# Side-chain replacements in a minibinder against a bacteriophage-related protein

The starting design is a 73-residue minibinder that lays two helices and a pair of strands against its target, a bacteriophage-related protein from Pseudomonadota. Every structure and every effect on binding described here is computed rather than measured.

Target sequence: MKQFGSLAAFAAEITALEAGVVFQLEKGLEAVAVKIEKTAKEEIGEYQEAVGPFPAWEELADSTKADRVRKGYTENDPLLRSGELRDSISHETKGLEAVIGSDSDIAVYQEMGTAKIPPRPFLGPAVEHNHEAIRKIVGGAVVTGLLGGGSIPASLEYDHEI

Starting design: MFESEEEVIKKALKELKKSGSDNIKDILSIALFVYIANRMEYEYKDGYYSITLKASAKEAIEFLKEFIKELLQ

A model of the two together, with the target as the first chain:
């Protein structure tokens, strides 16, 4: 076997490290789910611009604004009524599965739209806005679990910590 | 709808080459991010609308092994 430093040795031994990989993936998935949930919640009440394949939020119709005021809500905070949709966004992580979602009656109709309701996606964009952060979280978790260290500087040579 | 594992590995290698890093953290993070992102699913089930992020420890380890093999060739 040719030596390629610790990367090649790592590949040969990764199966023996499975327990550490499982542990760190579980932590990484939890951290990712927390980040996506937080971003999705922060989107509620503010018009969102298009991102990736997801459209911008269309402005509320005048009749909708009037109905919100009549019911005691702010006039022009999209998807933010009593805060019910925002507060319904949650996550759960079990093993190597993380689910981020909402049990609100309107969540799917807002995300996908209907014939009468333009789409105002909030979950898809939460992922799109966080690609780099998610990558850093996953990478940090895996390296921490496999190399037994804390934060790894970007310039760290892989032979230093294995 | 989903890309094959071969296409996922090629995408990860392209992103790694674009980054210019041979740091092990960057190598692993790029590979795992592409793996997880390719398994992301939207669902509406039993009154819940959700995104599911799912990993298998064995599948993730096999993916990393194949990614590193392709990188080292």
């Amino acid at each position: 076997m040719k030596q390629f430093g610790s990367l090649a040795a790592f590949a040969a031994e990764i199966t023996a490290l499975e327990a550490g990989v499982v542990f760190q993936l579980e932590k990484g998935l939890e951290a990712v789910a927390v980040k996506i949930e937080k971003t999705a919640k922060e989107e509620i009440g503010e018009y969102q611009e298009a991102v990736g394949p997801f459209p911008a939020w269309e402005e509320l119709a005048d009749s909708t604004k009037a109905d919100r005021v009549r019911k005691g809500y702010t006039e022009n905070d999209p998807l933010l009524r009593s805060g019910e949709l925002r507060d319904s966004i949650s996550h759960e992580t079990k093993g190597l599965e993380a689910v981020i979602g909402s049990d609100s009656d309107i969540a799917v109709y807002q995300e996908m739209g209907t014939a009468k309701i333009p789409p105002r996606p909030f979950l898809g964009p939460a992922v799109e806005h966080n690609h780099e952060a998610i990558r850093k979280i996953v990478g940090g978790a895996v390296v921490t679990g496999l190399l037994g260290g804390g934060s790894i500087p970007a310039s760290l040579e892989y032979d230093h910590e294995i | 709808m989903f890309e094959s594992e071969e296409e996922v590995i090629k995408k990860a290698l392209k992103e790694l080459k674009k980054s210019g890093s041979d740091n092990i953290k960057d190598i692993l993070s790029i590979a795992l991010f592409v793996y997880i992102a390719n398994r992301m699913e939207y669902e509406y089930k039993d009154g819940y609308y959700s995104i599911t992020l799912k990993a298998s420890a064995k599948e993730a380890i096999e993916f990393l092994k194949e990614f590193i093999k392709e990188l080292l060739q």

The binder's second strand and the loop after it form backbone hydrogen bonds with target Leu96, Ala98, Ile100 and Ser102, while its first strand rests on target Val108, Gly124 and Val127. Its second helix follows the target helix from His131 to Val143 and also reaches target Leu7 and Phe10. Its third helix covers a largely nonpolar target face between Leu7 and Val22. Each mutant is made from, and compared with, the best design so far, called the working design.

1. What does I51F do in the binder's second strand? It is expected to hurt, and Ile51 stays. The isoleucine packs against target Leu123 while its backbone hydrogen-bonds to target Ile100. With phenylalanine, the binder cannot be placed reliably on the target, so there are no new contacts to compare. A rigid aromatic ring may be too bulky for the space beside the paired strands.

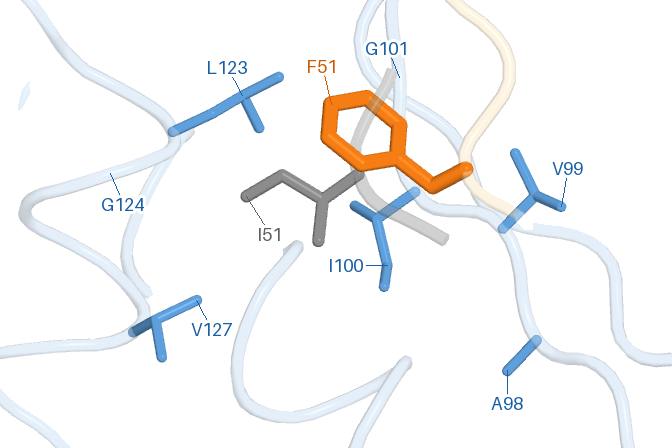
I51F, overlaid on the earlier pose near target Ile100, Leu123 and Val127, with the old side chain gray, the new one orange and target residues blue. Here and below, any dashes link polar atoms that lie close in one sampled model; the text follows the consensus of the predictions, so the two can differ.

2. How does Y42I fare in the first strand? It comes out about level in the prediction, and the working design keeps Tyr42. The tyrosine lies against target Gly124, whereas the shorter isoleucine finds no lasting contact. Glycine leaves room for a ring to approach a helix closely, but that contact seems to contribute little here.

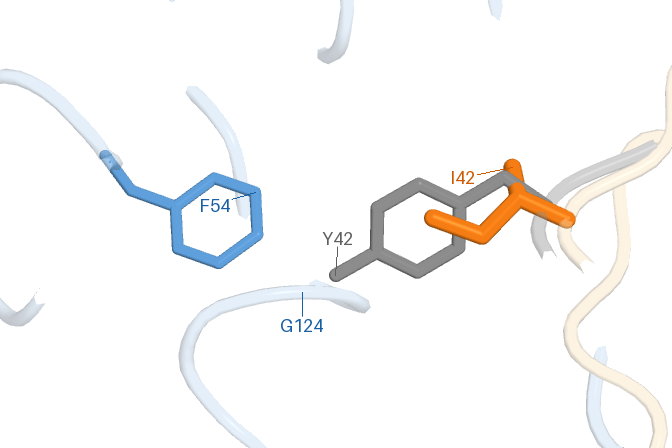
Y42I with target Phe54 and Gly124.

3. What follows from I24V, near the start of the second helix? The calculation shows no real preference, so Ile24 remains. Valine is one carbon smaller and gives up the isoleucine's packing against target Leu7. That contact appears dispensable, perhaps because binder Ile68 and Leu72 also cover the same leucine.

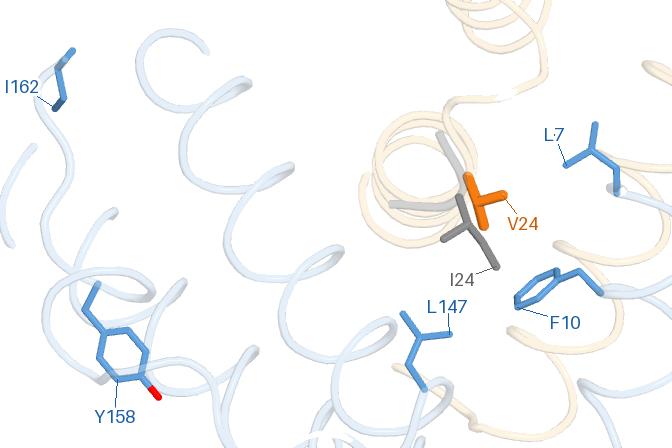
I24V with target Leu7, Phe10 and Leu147.

4. And what of a larger side chain at that position, I24F? This too is expected to make little difference, and it is not kept. The ring preserves the contact with target Leu7 and extends to target Phe10, Ile152 and Leu156. Taken with the valine mutant, this suggests that the position accepts nonpolar side chains of several sizes, and that touching more of the target need not improve predicted binding.

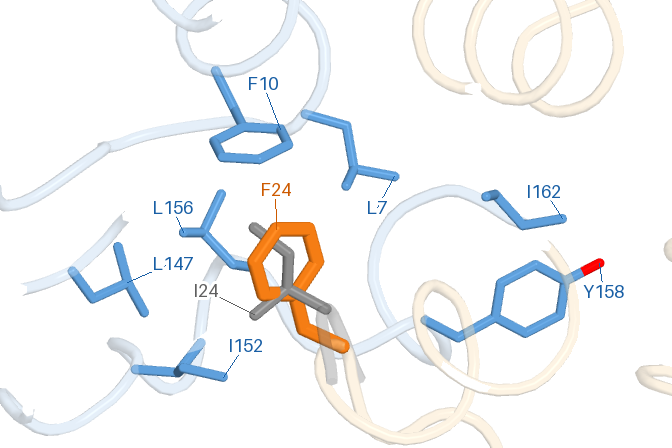
I24F among target Leu7, Phe10, Ile152 and Leu156.

5. Does T52S, in the second strand, alter the outlook? The mutant is roughly even with the working design in the prediction, and Thr52 stays. Threonine rests on target Glu97 and Val99, while serine, lacking the methyl group, only grazes that strand. Elsewhere, binder Tyr48 gains a hydrogen bond to the backbone of target Gly101, and binder Ile68 loses contact with target Phe10. These small changes may offset one another.

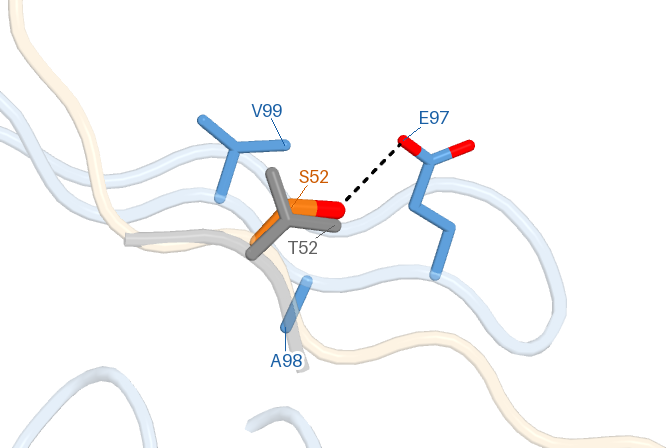
T52S beside target Glu97, Ala98 and Val99.

6. What is the effect of L28F in the second helix? It is neither favored nor disfavored by the calculation, so Leu28 is retained. Leucine meets target Phe10, and phenylalanine adds target Leu7 and Val143. Binder Ile24 also picks up target Ile152 and Leu156, but binder Ile68 parts from target Phe10. The larger ring may simply redistribute packing within a patch that leucine already serves adequately.

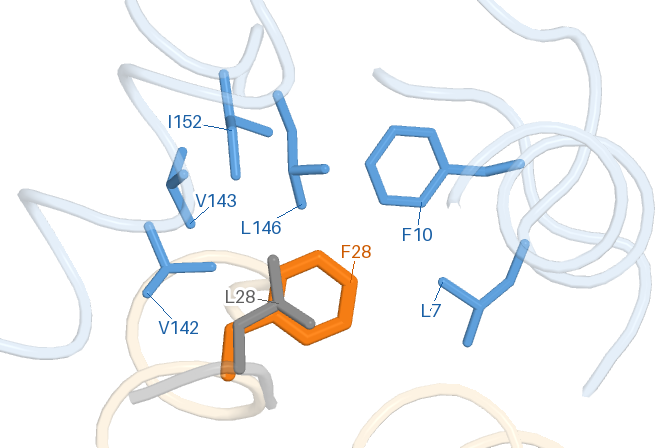
L28F near target Leu7, Phe10 and Val143.

7. How does A60I, in the third helix, compare? It comes out ahead in the prediction and enters the working design. Alanine has no persistent contact with the target, whereas isoleucine just reaches target Leu25 and Val142. Binder Ile24 also gains target Ile152, and binder Tyr48 hydrogen-bonds to the backbone of target Gly101. The larger side chain plausibly fills some empty nonpolar space between target helices, although its own contacts are too light to settle the reason.

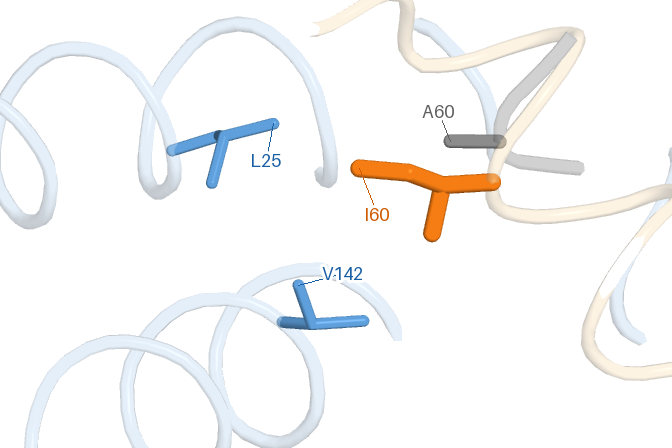
A60I with target Leu25 and Val142.

8. What happens with L32D in the second helix? This replacement is disfavored by the calculation, and Leu32 stays. Leucine sits against target Val142; aspartate instead touches target Arg135, without forming a salt bridge. Binder Tyr48 loses its hydrogen bond to target Gly101, and binder Ile68 loses target Leu7. The likely cost is the trade of hydrophobic packing for a carboxylate that is partly shielded from water and poorly compensated.

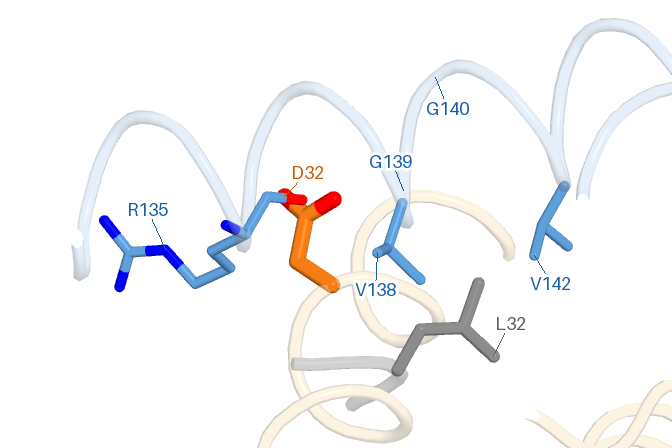
L32D near target Arg135, Val138 and Val142.

9. Where does A55V, in the loop after the second strand, leave the design? Its predicted standing is essentially unchanged, and valine is not adopted. The backbone hydrogen bond to target Leu96 persists, while the side chain exchanges target Leu25 for Leu29. Other contacts are traded too: binder Ile61 and Leu64 gain packing as binder Ile24 and Leu72 lose some. The net effect looks like a rearrangement with little added burial.

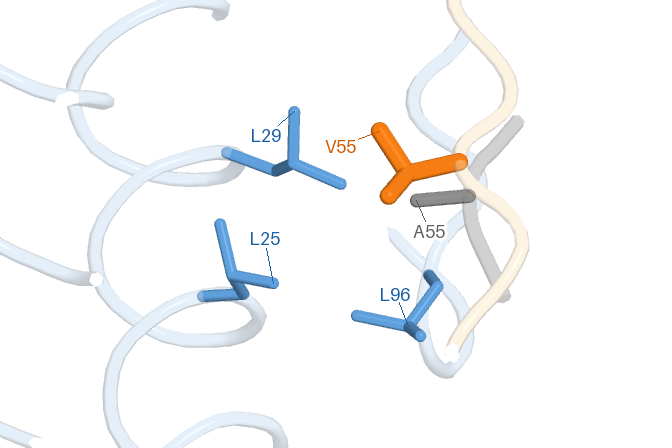
A55V with target Leu25, Leu29 and Leu96.

10. What about A55W at the same loop position? Tryptophan is expected to help, and it is carried forward. It keeps alanine's contact with target Leu25 and the backbone bond to target Leu96, and adds target Gly28, Leu29 and Val138. The broad indole ring apparently spans a nonpolar hollow that alanine and valine cover only in part. Nearby, binder Tyr48 takes up packing on target Val99 as binder Thr52 releases target Glu97 and Val99.

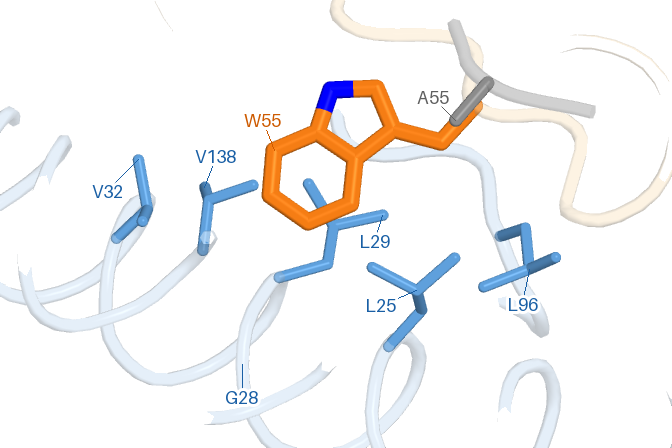
A55W among target Leu25, Gly28, Leu29 and Val138.

11. What does S50H bring to the second strand? The prediction is about even, so the working design continues with Ser50. Serine skims target Val99, Ile100, Gly101 and Leu123. Histidine settles more firmly on target Val99, and binder Leu53 gains contact with target Ile100. The imidazole ring makes no hydrogen bond to the target in this model, and the extra packing alone seems insufficient to matter.

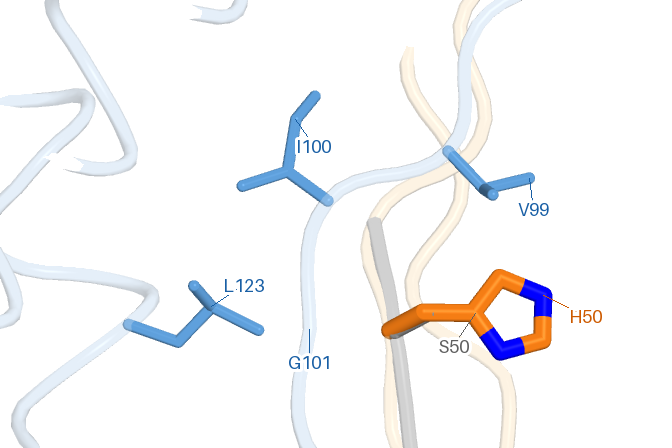
S50H beside target Val99, Ile100, Gly101 and Leu123.

12. How does the second helix take F33D? The replacement is favored by the calculation and joins the working design. Phenylalanine lies across target His131, Ile134 and Arg135; aspartate keeps only the arginine, but forms a salt bridge with it. Packing adjusts elsewhere, with binder Lys25 and Leu28 reaching target Leu147 and binder Met40 leaving target Val127. Charge pairing probably outweighs the lost aromatic contact. Aspartate at neighboring binder position 32 meets the same arginine without a salt bridge, so exact placement appears to matter.

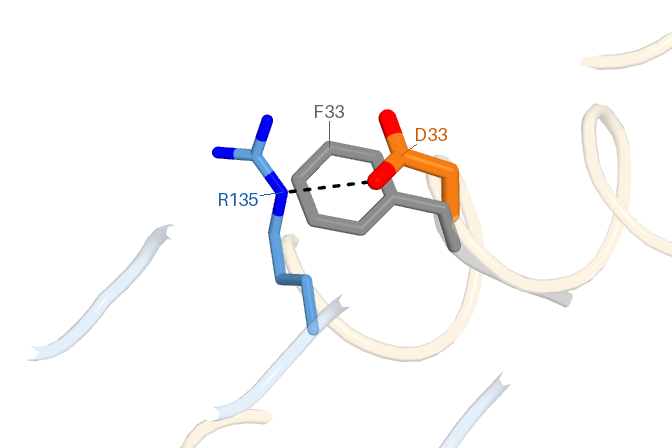
F33D with target Arg135, the earlier binder overlaid on the new pose.

13. What comes of I36A, one turn farther along that helix? It falls behind in the prediction, and Ile36 is kept. Isoleucine presses against target Arg135 and Val138, and alanine holds on to neither. The binder also shifts: its Tyr42 trades a hydrogen bond with target Glu128 for packing on target His131, and its Gly47 pairs with the backbone of target Ser102. Removing the branched side chain probably takes away a support between the binder and target helices.

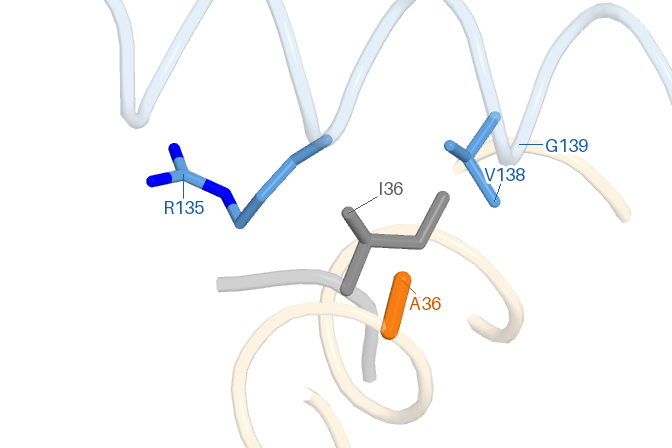
I36A near target Arg135, Val138 and Gly139.

14. What does S50H do now that the working design carries Asp33? Here it comes out ahead in the prediction and is retained. Where serine only brushes the target, histidine packs against target Glu97 and Val99 and hydrogen-bonds to the glutamate. The pose shifts, bringing binder Gly47 into backbone pairing with target Ser102, binder Tyr42 onto target His131 and binder Tyr44 onto target Met112. Those same changes accompany the disfavored I36A, so the new hydrogen bond is a likelier explanation than the shift alone. A replacement's value can thus depend on the rest of the design.

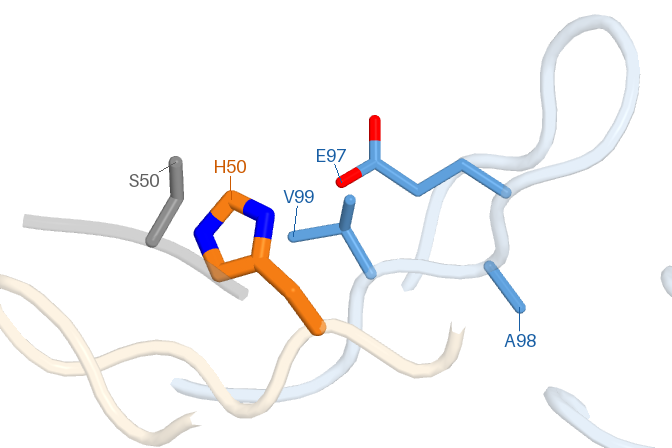
S50H beside target Glu97, Ala98 and Val99, the earlier binder overlaid on the new pose.

15. How does S56D fare in the loop before the third helix? It is expected to hurt greatly, and Ser56 stays. Serine makes only glancing contact with target Leu96, and aspartate has no stable partner on the target. The binder moves, with its Tyr49 replacing its Gly47 opposite target Ser102, and its Tyr42 and Tyr44 leaving target His131 and Met112. The local contacts do not explain so large a loss, though a charge next to the nonpolar site of binder Trp55 might unsettle the loop.

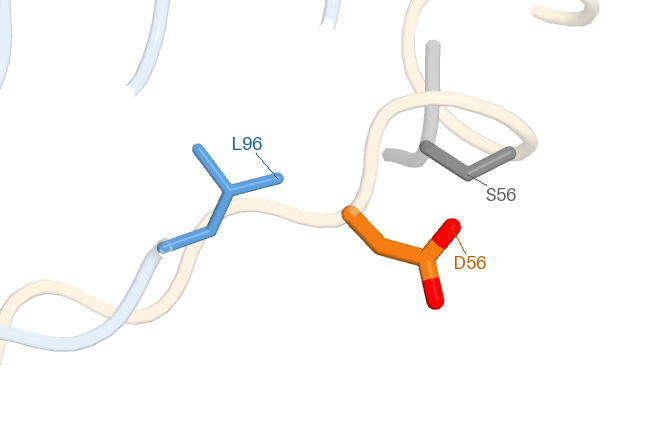
S56D with target Leu96.

16. What is the result of D22R, in the loop before the second helix? The calculation rates it about the same, and Asp22 remains. Aspartate makes no consistent target contact, whereas arginine lies against target Tyr158 and forms a backbone-to-backbone hydrogen bond with it. Binder Ile27 and Leu71 also meet that tyrosine. These contacts lie near the end of the target chain, where the cost of ordering a possibly mobile segment could cancel their benefit.

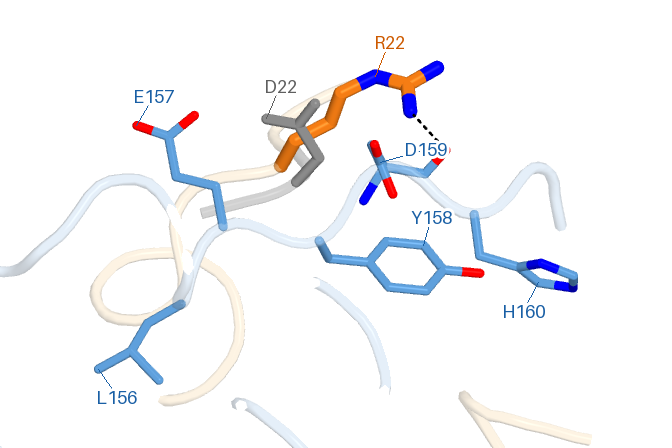
D22R near target Leu156, Glu157, Tyr158 and Asp159.

The best design overall is the working design from mutant 14, which carries F33D+S50H+A55W+A60I. It comes out far ahead of the start in the prediction, and its interface is modelled with confidence.

Final design: MFESEEEVIKKALKELKKSGSDNIKDILSIALDVYIANRMEYEYKDGYYHITLKWSAKEIIEFLKEFIKELLQ

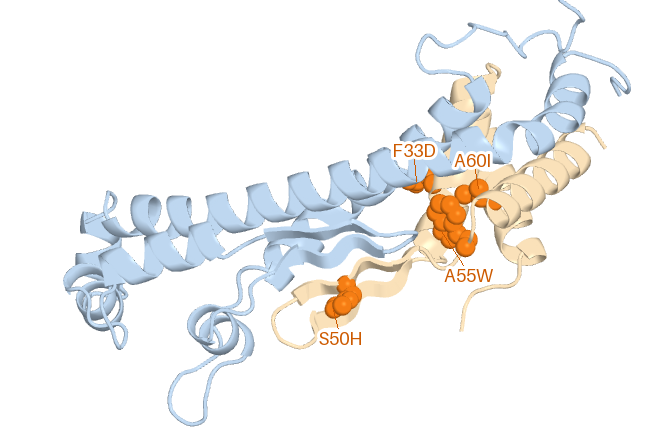
The final complex, with the target pale blue, the binder pale orange and the side chains of F33D+S50H+A55W+A60I as orange spheres.

Against this target, the predictions favor a binder that pairs a strand with target residues 96 to 102 and covers the adjoining helices with nonpolar side chains. At binder position 55 they favor a large aromatic ring reaching target Leu25 and Val138, and at position 60 an isoleucine directed toward target Val142. Binder Leu32 and Ile36 supply aliphatic packing around target Val138 and Val142, and binder Ile51 supplies it beside the paired strands. Binder Ile61, Ile68 and Leu72 cover the target's first helix, though their contributions are untested.

Polar replacements are favored where they find a specific partner: binder Asp33 in a salt bridge with target Arg135, and binder His50, with Asp33 present, in a hydrogen bond with target Glu97. The predictions disfavor aspartate at binder position 32 and especially at 56, phenylalanine at 51, and alanine at 36. They are largely indifferent to the replacements tried at binder positions 22, 24, 28, 42 and 52, even those that touch more of the target.